User: A lysine, long, flexible and positively charged, sits on a helix of my target, the FkbM family methyltransferase from Paracoccus amoyensis. What does the surface around it want from a nanobody?

Target: MGNHTVFLGAILGLQGYAIEQDADTYARLVGNIAANDLTDSVRPINAAVGRDFARASGIGGSAQHNSGTRMIHLDRGGDVQVIPLDSLQLKRLDLLKVDVEGFEVACMKGAAITIMRHKPLIIAEAINRQSFDDLVTCLEPLGYRPTRRYNVTPTYLFEAV

Starting nanobody: QVQLVESGGGLVQAGGSLRLSCAASGYTSSINIMGWYRQAPGKERELVAGILSSSSNTYYADSVKGRFTISRDNAKNTVYLQMNSLKPEDTAVYYCAALGDSSDAGWYWGQGTQVTVSS

Predicted structure:
């Protein structure tokens, strides 16, 4: 199972979004939200997160050489809806958690106006040094610095300064 | 690569107006966000305004809200900053910026254009 979930929430927040691109994982997410009595608090969305509205393919991979991690590529005939977070027109955002293997920067690009407006805490995974450097480069002009690392899967907290 | 060229800066009296332009060239099809930053002497660079390619989603810093308007002409790959009711504290070098499409997620920056608002 891929961990391609973006969680948006307010600190003290009673409202959030969970965005999951894989249809089977999305169905489990919907079930887990209902089972934990969170349907009034968390809105599930079955989509990939990216820079612009688009269609994409490559999700889930048909070949055994990709066991749950996939590079999404744009494909007008693709079966995956890609949405930018800015399309949600959020009126408040205190926390943006991004766990989208390899698409963290694309997610931030599609969220740039939301980030500018609300200055959320940002939690993002970076699986290697290049991914971390890319996040810093993307977020620094928006006023962010990495402030903490969590070693389990390198996950970083970025704060607006 | 993307290149950004600003124009429209100059000297203006307080209360006056200027319109800045930023023309983008190169591989511009991947640019989603463009914006204006400014840096006054001795101060850190600050974000002033931002705009999506759709022109329907914009951002303004509180210090300029209601006085400045950002707009985009996608046919010309050009972003404008209309600055009205200018104040001496608006004096700065204004930079156009675009979030690039490189794998390292770099920002592209123009050379800057000076705006000076006299009392």
């Amino acid at each position: 199972m891929g961990n391609h979930t973006v969680f948006l929430g307010a600190i003290l927040g009673l409202q959030g979004y969970a965005i999951e691109q894989d249809a089977d994982t999305y169905a489990r997410l919907v079930g887990n939200i209902a089972a934990n009595d969170l349907t009034d608090s968390v809105r599930p969305i079955n989509a990939a997160v990216g820079r612009d509205f688009a269609r994409a393919s490559g999700i889930g991979g048909s070949a055994q050489h990709n066991s749950g991690t996939r590079m999404i590529h744009l494909d007008r005939g693709g079966d995956v809806q890609v949405i930018p977070l800015d399309s949600l027109q959020l009126k408040r955002l205190d926390l943006l958690k991004v766990d989208v293997e390899g698409f963290e920067v694309a997610c931030m690009k599609g969220a740039a106006i939301t980030i500018m407006r609300h200055k959320p805490l940002i939690i993002a995974e970076a699986i290697n040094r290049q991914s971390f450097d890319d996040l810093v480069t993307c977020l620094e002009p928006l006023g962010y610095r990495p402030t903490r690392r969590y070693n389990v899967t390198p996950t970083y907290l970025f704060e607006a300064v | 690569q993307v290149q950004l060229v600003e124009s429209g800066g100059g000297l203006v009296q307080a209360g006056g107006s200027l319109r800045l332009s930023c023309a983008a060239s190169g591989y511009t099809s991947s640019i989603n966000i463009m914006g204006w930053y400014r840096q006054a002497p001795g101060k850190e660079r600050e974000l002033v305004a931002g705009i999506l390619s759709s022109s329907s989603n914009t951002y303004y810093a509180d210090s300029v809200k209601g006085r400045f308007t950002i707009s985009r002409d996608n046919a010309k790959n050009t972003v404008y900053l209309q600055m009205n009711s200018l104040k001496p504290e608006d004096t700065a070098v204004y930079y156009c910026a675009a979030l690039g499409d490189s794998s390292d997620a770099g920002w592209y920056w123009g050379q800057g254009t000076q705006v000076t608002v006299s009392s």

Reply: All the structures and binding effects here are computed, not measured. The starting design, our first running best, has no reliably modelled position on the target. Numbering runs sequentially along each chain, with no antibody scheme.

User: Which binds more tightly, the running best or a variant with Tyr59→Lys in CDR2?

Reply: The running best is predicted to. The swap trades an aromatic ring for a flexible, charged chain, but neither design docks clearly enough to show why that matters.

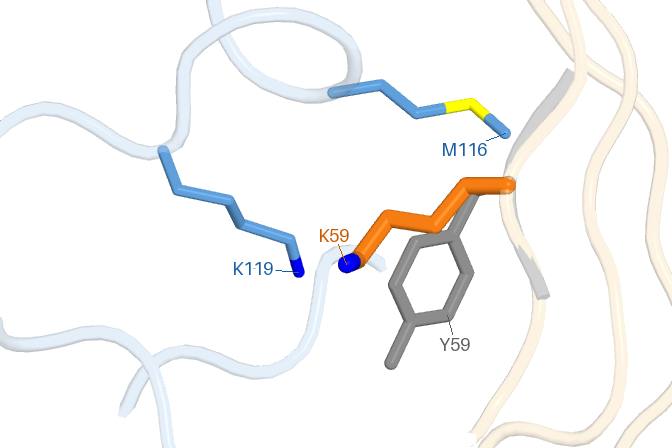
Tyr59→Lys near target Met116 and Lys119, with the old binder overlaid on the new pose, the old side chain gray, the new one orange and target residues blue. Only one of the repeated predictions is pictured each time, with dashes for its possible hydrogen bonds; the text follows the consensus of the predictions, so the two can differ.

User: Do Asn32→Gln in CDR1 and Ser103→Arg in CDR3 improve binding?

Reply: No, predicted binding is worse. One swap lengthens an amide and the other adds bulk and positive charge, and their effects can't be separated.

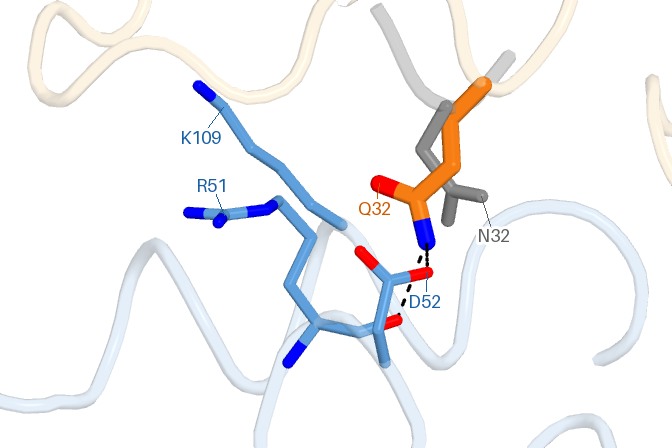
Asn32→Gln with target Arg51, Asp52 and Lys109.

User: What are Tyr59→Asp and, in CDR3, Leu99→Phe likely to do to binding?

Reply: They are expected to diminish it. Position 59 again loses its ring, now to an acid, though the bulkier residue at 99 could also be responsible.

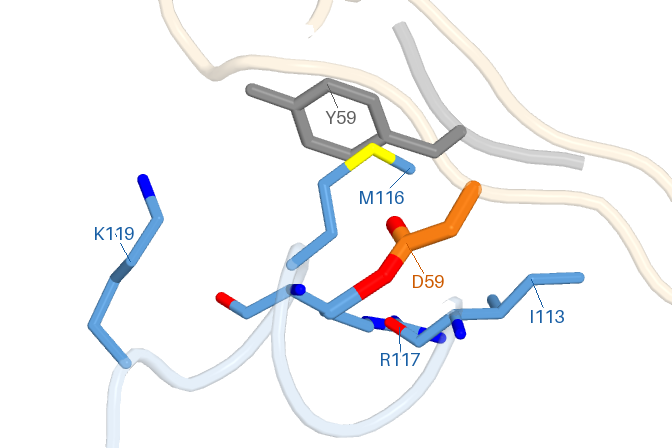
Tyr59→Asp with target Ile113, Met116, Arg117 and Lys119.

User: Do Asp104→Lys and Ala105→Lys in CDR3 hurt binding?

Reply: Yes, they are predicted to. They make the loop considerably more positive and enlarge a small residue, but there is no trustworthy pose to explain the loss.

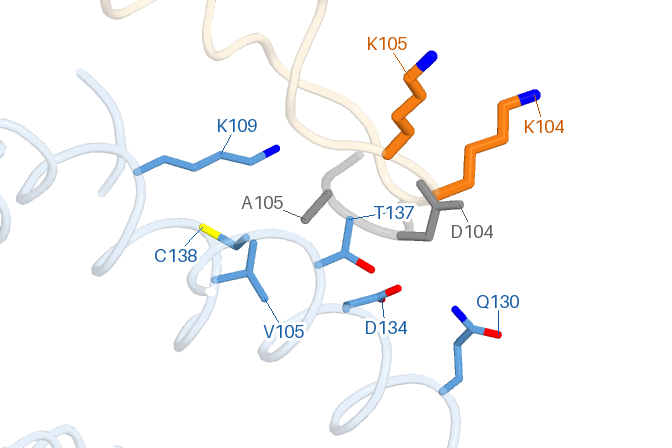
Asp104→Lys and Ala105→Lys with target Val105, Lys109, Gln130, Asp134, Thr137 and Cys138.

User: Suppose CDR2 carries Gly50→Asp. Is the nanobody a poorer binder?

Reply: Yes, a poorer one by prediction. An acid may be hard to accommodate in place of glycine, although no dependable contacts support that guess.

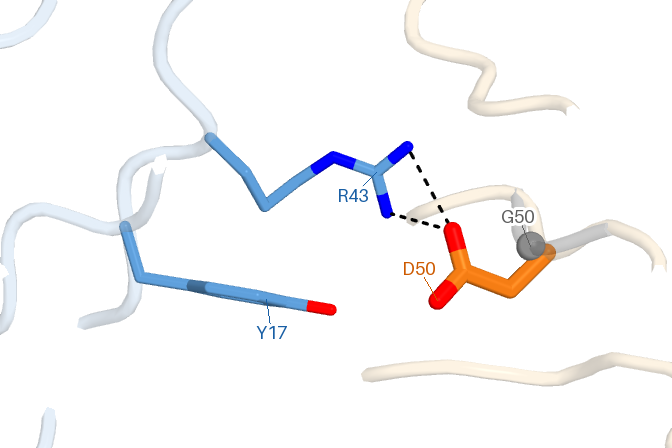
Gly50→Asp with target Tyr17 and Arg43, the old binder overlaid on the new pose.

User: Compare Tyr59→Ile plus Ser103→Asn with the running best. Which binds more tightly?

Reply: The running best, as modelled. Keeping position 59 hydrophobic isn't enough in this pairing, but the new amide at 103 may share the blame.

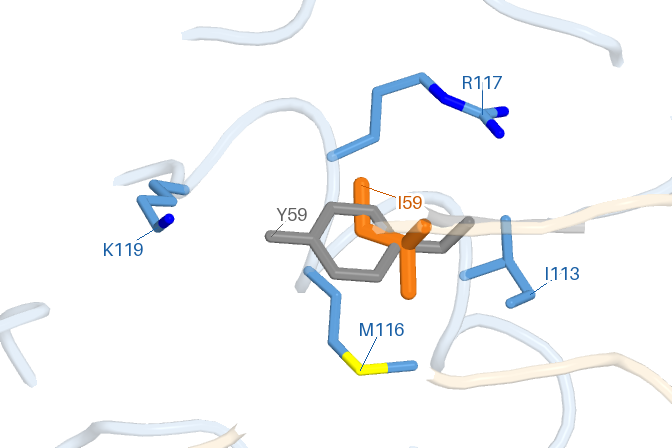
Tyr59→Ile with target Ile113, Met116, Arg117 and Lys119.

User: Quick question: does Ala105→Tyr make it bind better?

Reply: No, it is predicted to bind worse. A large ring replaces a methyl group, so space may be limited, though the placement remains uncertain.

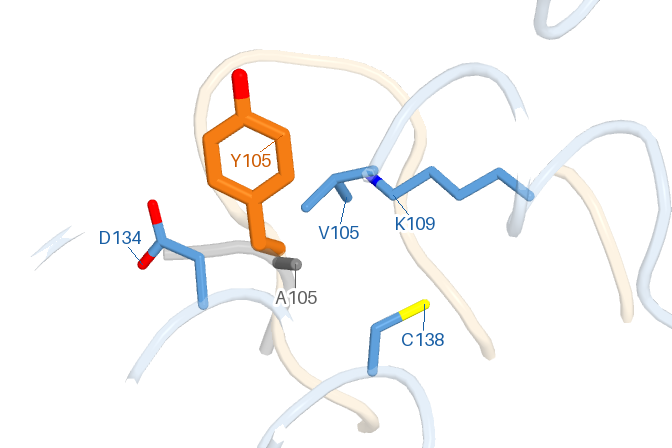
Ala105→Tyr with target Val105, Lys109, Asp134 and Cys138.

User: What's the likely effect of Asn32→Ser with Gly100→Tyr in CDR3?

Reply: Weaker predicted binding. CDR1 gets a smaller polar residue and CDR3 exchanges a flexible glycine for an aromatic, with no reliable contacts to say which matters.

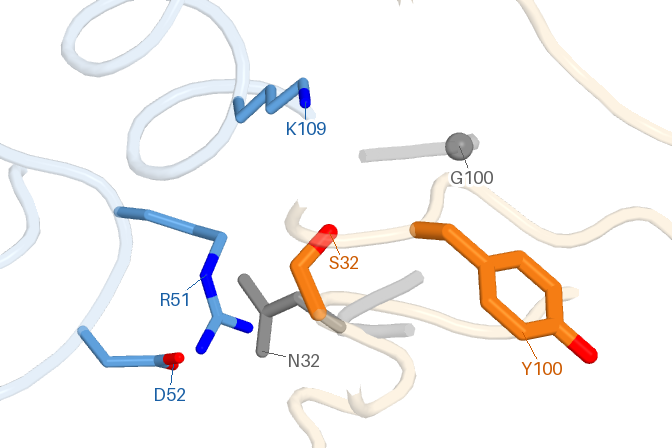
Asn32→Ser and Gly100→Tyr with target Arg51, Asp52 and Lys109.

User: Does Gly100→Tyr hurt on its own?

Reply: Yes, it hurts predicted binding. Tyrosine is therefore unfavorable here even with Asn32 intact, for reasons the uncertain structure leaves open.

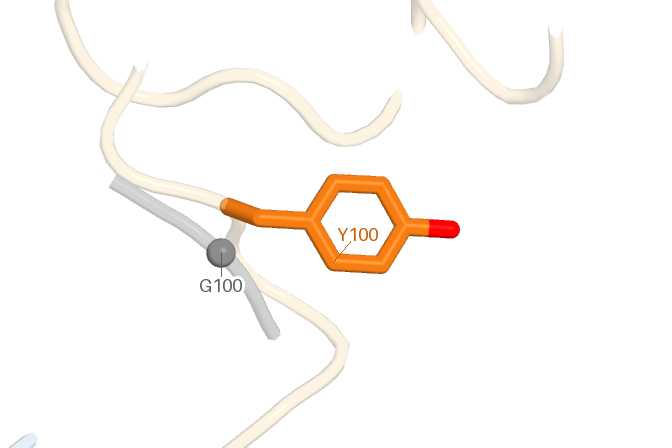
Gly100→Tyr, with no target residue close enough to draw.

User: Suppose Asn57→Asp is present in CDR2. Does binding suffer?

Reply: No, it is predicted to be about as good as before. Aspartate resembles asparagine in shape, and its charge seems tolerated. The starting design remains the running best.

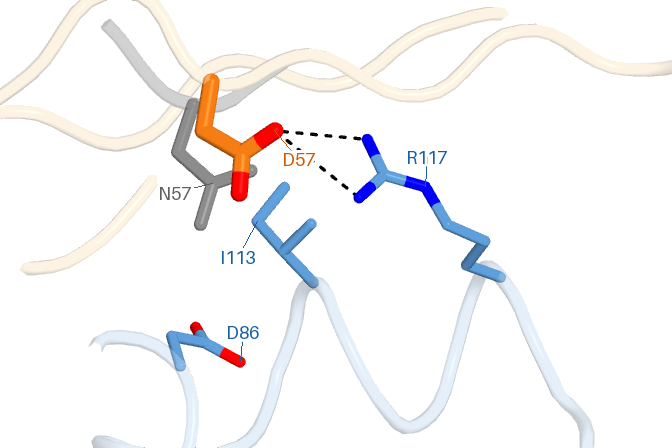
Asn57→Asp with target Asp86, Ile113 and Arg117.

User: Which binds more tightly, the Gly100→Leu variant or the running best?

Reply: The variant is predicted to, and it becomes the running best. A credible pose now appears, with the backbone of binder Leu100 hydrogen-bonding to target Lys109. Leucine may favor a useful loop shape by restricting the backbone. Since tyrosine fares worse here, simply replacing glycine isn't enough, and side-chain size or shape presumably matters too.

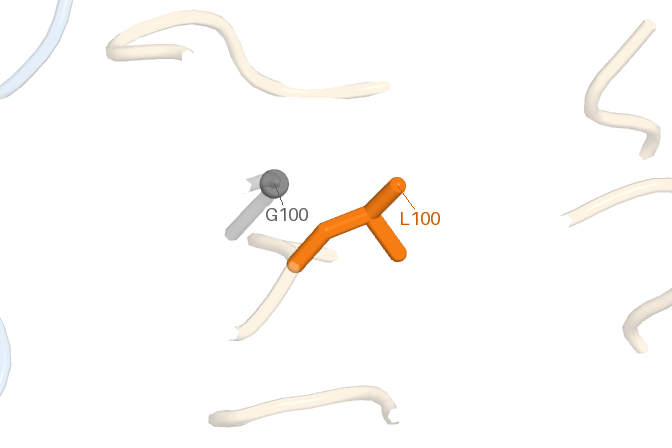
Gly100→Leu, with no target residue near enough to show.

User: Does Ser102→Asp in CDR3 improve binding?

Reply: No, predicted binding stays about the same, so the running best is unchanged. Binder Ser102 already hydrogen-bonds through its backbone to target Lys109. Aspartate keeps that bond, adds a salt bridge to the same lysine and makes a backbone hydrogen bond to target Arg51. The cost of stripping water from the charges may offset these additions.

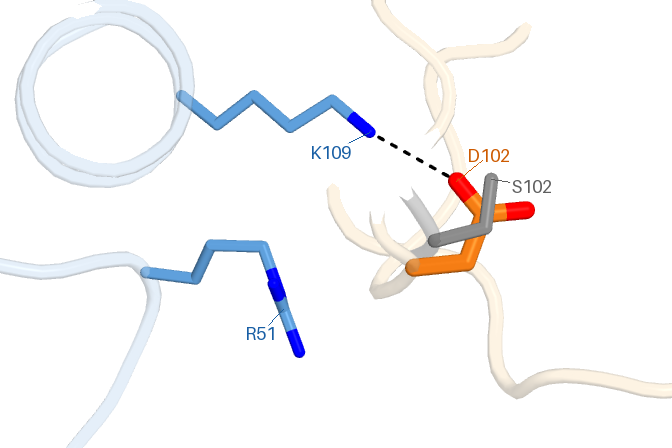
Ser102→Asp with target Arg51 and Lys109.

User: What is Ser102→Asp likely to do together with Asp104→Ser?

Reply: The pair is expected to enhance binding, and both swaps are carried forward. Both positions keep their backbone hydrogen bonds to target Lys109, and binder Asp102 adds its salt bridge. Because Ser102→Asp alone changes little, Asp104→Ser appears to make the difference, at least in this combination. Perhaps moving the acid suits the loop better than having two close together.

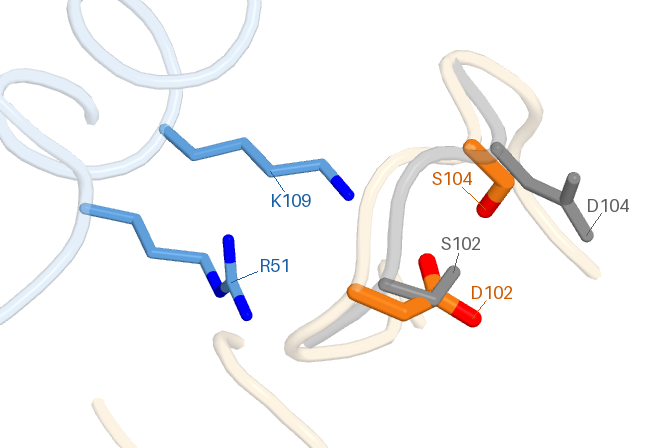
Ser102→Asp and Asp104→Ser with target Arg51 and Lys109.

User: Does Trp107→Leu in CDR3 hurt binding?

Reply: Yes, the predicted loss is large. Binder Trp107 lies against target Pro141 and Leu142 and hydrogen-bonds to the backbone of target Cys138. With leucine, the nanobody no longer docks convincingly. Leucine is hydrophobic but lacks both the broad ring and its hydrogen-bond donor, which plausibly explains the drop.

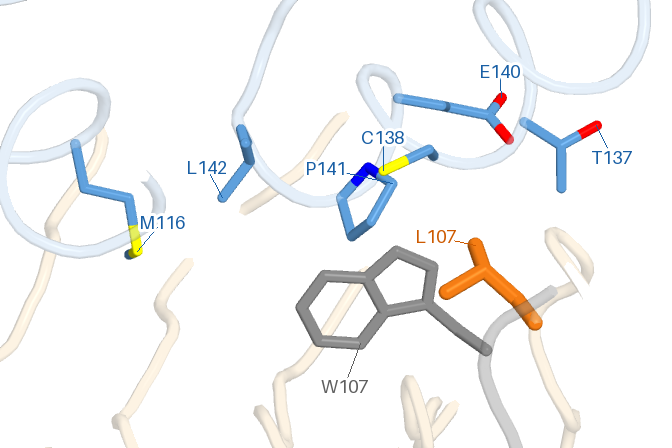
Trp107→Leu with target Met116, Thr137, Cys138, Glu140, Pro141 and Leu142.

User: Suppose CDR3 has Gly106→Lys. Is this a poorer binder?

Reply: No, it is predicted to be a better one, and the swap is kept. Glycine and lysine alike only graze target Thr137, so direct contact doesn't explain the gain. Next door, however, binder Ala105 newly rests against target Cys138, suggesting that the loop settles differently.

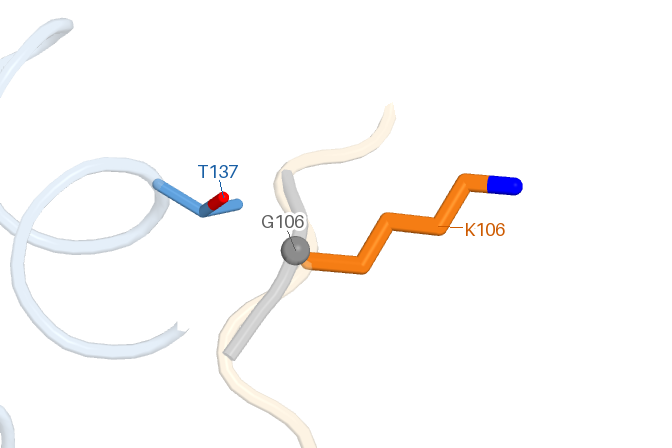
Gly106→Lys with target Thr137.

User: Compare Asn32→Phe plus Ile33→Leu, both in CDR1, with the running best. Which binds more tightly?

Reply: The variant, by prediction, so both swaps join the running best. Binder Asn32 only brushes target Arg51 and Lys109, whereas phenylalanine packs against both. Binder Ile33 touches target Ile113 and Met116, while leucine keeps only Met116. An aromatic face suits long, positively charged side chains, making Phe32 a plausible contributor, but neither swap is tested alone.

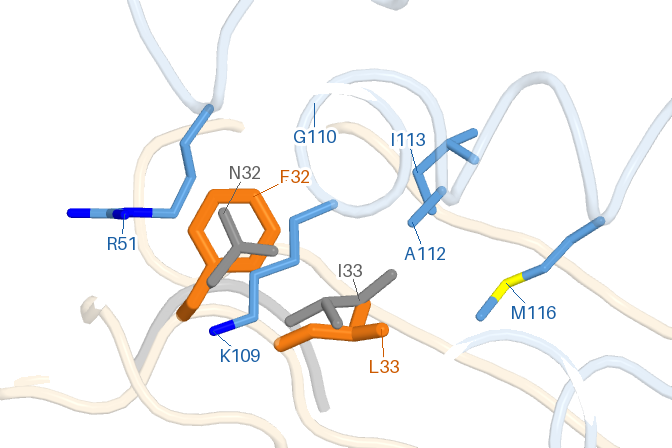
Asn32→Phe and Ile33→Leu with target Arg51, Lys109, Gly110, Ala112, Ile113 and Met116.

User: Do Tyr59→Gly and Trp107→Tyr make it bind better?

Reply: No, predicted binding is far worse, and the pose becomes unreliable. Binder Tyr59 leans on target Met116 and Arg117 and hydrogen-bonds to target Lys119, while glycine has no side chain to offer. At 107, tyrosine stays aromatic but may not reproduce tryptophan's reach to target Cys138, Pro141 and Leu142. Either swap, or both, could cause the loss.

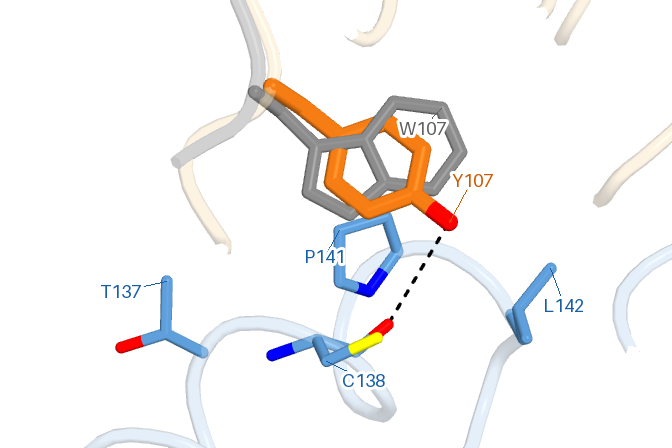
Trp107→Tyr with target Thr137, Cys138, Pro141 and Leu142.

User: What are Leu33→Ile and Ala105→Arg likely to do?

Reply: They are expected to diminish binding sharply, leaving no dependable pose. Binder Leu33 contacts target Met116, and binder Ala105 nestles among target Val105, Asp134, Thr137 and Cys138. Isoleucine at 33 is compatible with earlier docked designs, so crowding by arginine is the likelier cause. That inference fits the losses in variants with lysine or tyrosine at 105.

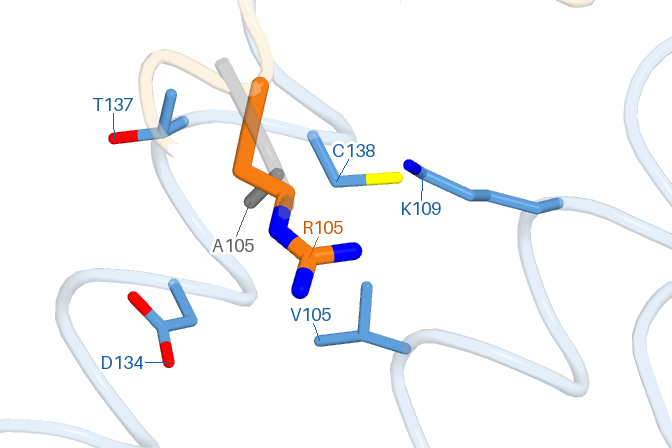
Ala105→Arg with target Val105, Lys109, Asp134, Thr137 and Cys138.

User: Which design is best overall?

Reply: The one combining Asn32→Phe, Ile33→Leu, Gly100→Leu, Ser102→Asp, Asp104→Ser and Gly106→Lys. It is predicted to bind far better than the start, with moderate confidence in its interface.

Its sequence: QVQLVESGGGLVQAGGSLRLSCAASGYTSSIFLMGWYRQAPGKERELVAGILSSSSNTYYADSVKGRFTISRDNAKNTVYLQMNSLKPEDTAVYYCAALLDDSSAKWYWGQGTQVTVSS

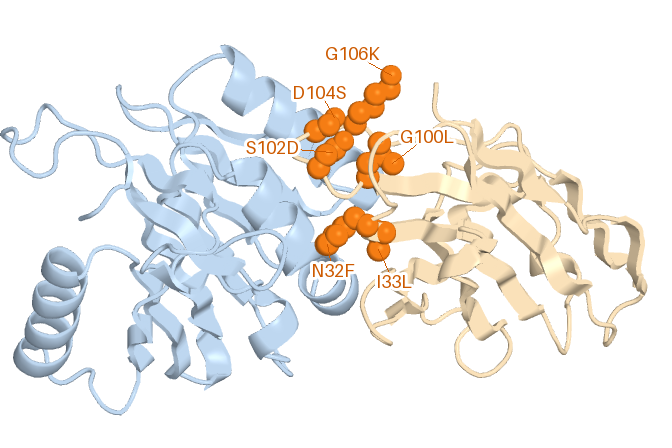
The final complex, with the target pale blue, the binder pale orange and side chains that differ from the start as orange spheres.

User: So what does this target want from a binder?

Reply: The predictions favor a CDR3 that gathers around target Lys109, with backbone hydrogen bonds from binder Leu100, Asp102 and Ser104, a salt bridge from Asp102 and packing from Leu99. Nearby, binder Asp101 pairs with target Arg51, and the aromatic Phe32 lies against both basic residues.

They also favor hydrophobic cover along the helices. Binder Leu33, Leu47 and Tyr59 meet target Met116, while binder Leu52 and Asn57 meet target Ile113. A small residue at binder position 105 and tryptophan at 107 fit around target Cys138, and the framework's Tyr37 and Trp109 rest on target Pro141.

They disfavor bulk at binder position 105, tyrosine at 100, aspartate at 50, and replacing Tyr59 or Trp107, though some of that evidence comes from paired swaps. An extra salt bridge does not by itself guarantee better predicted binding.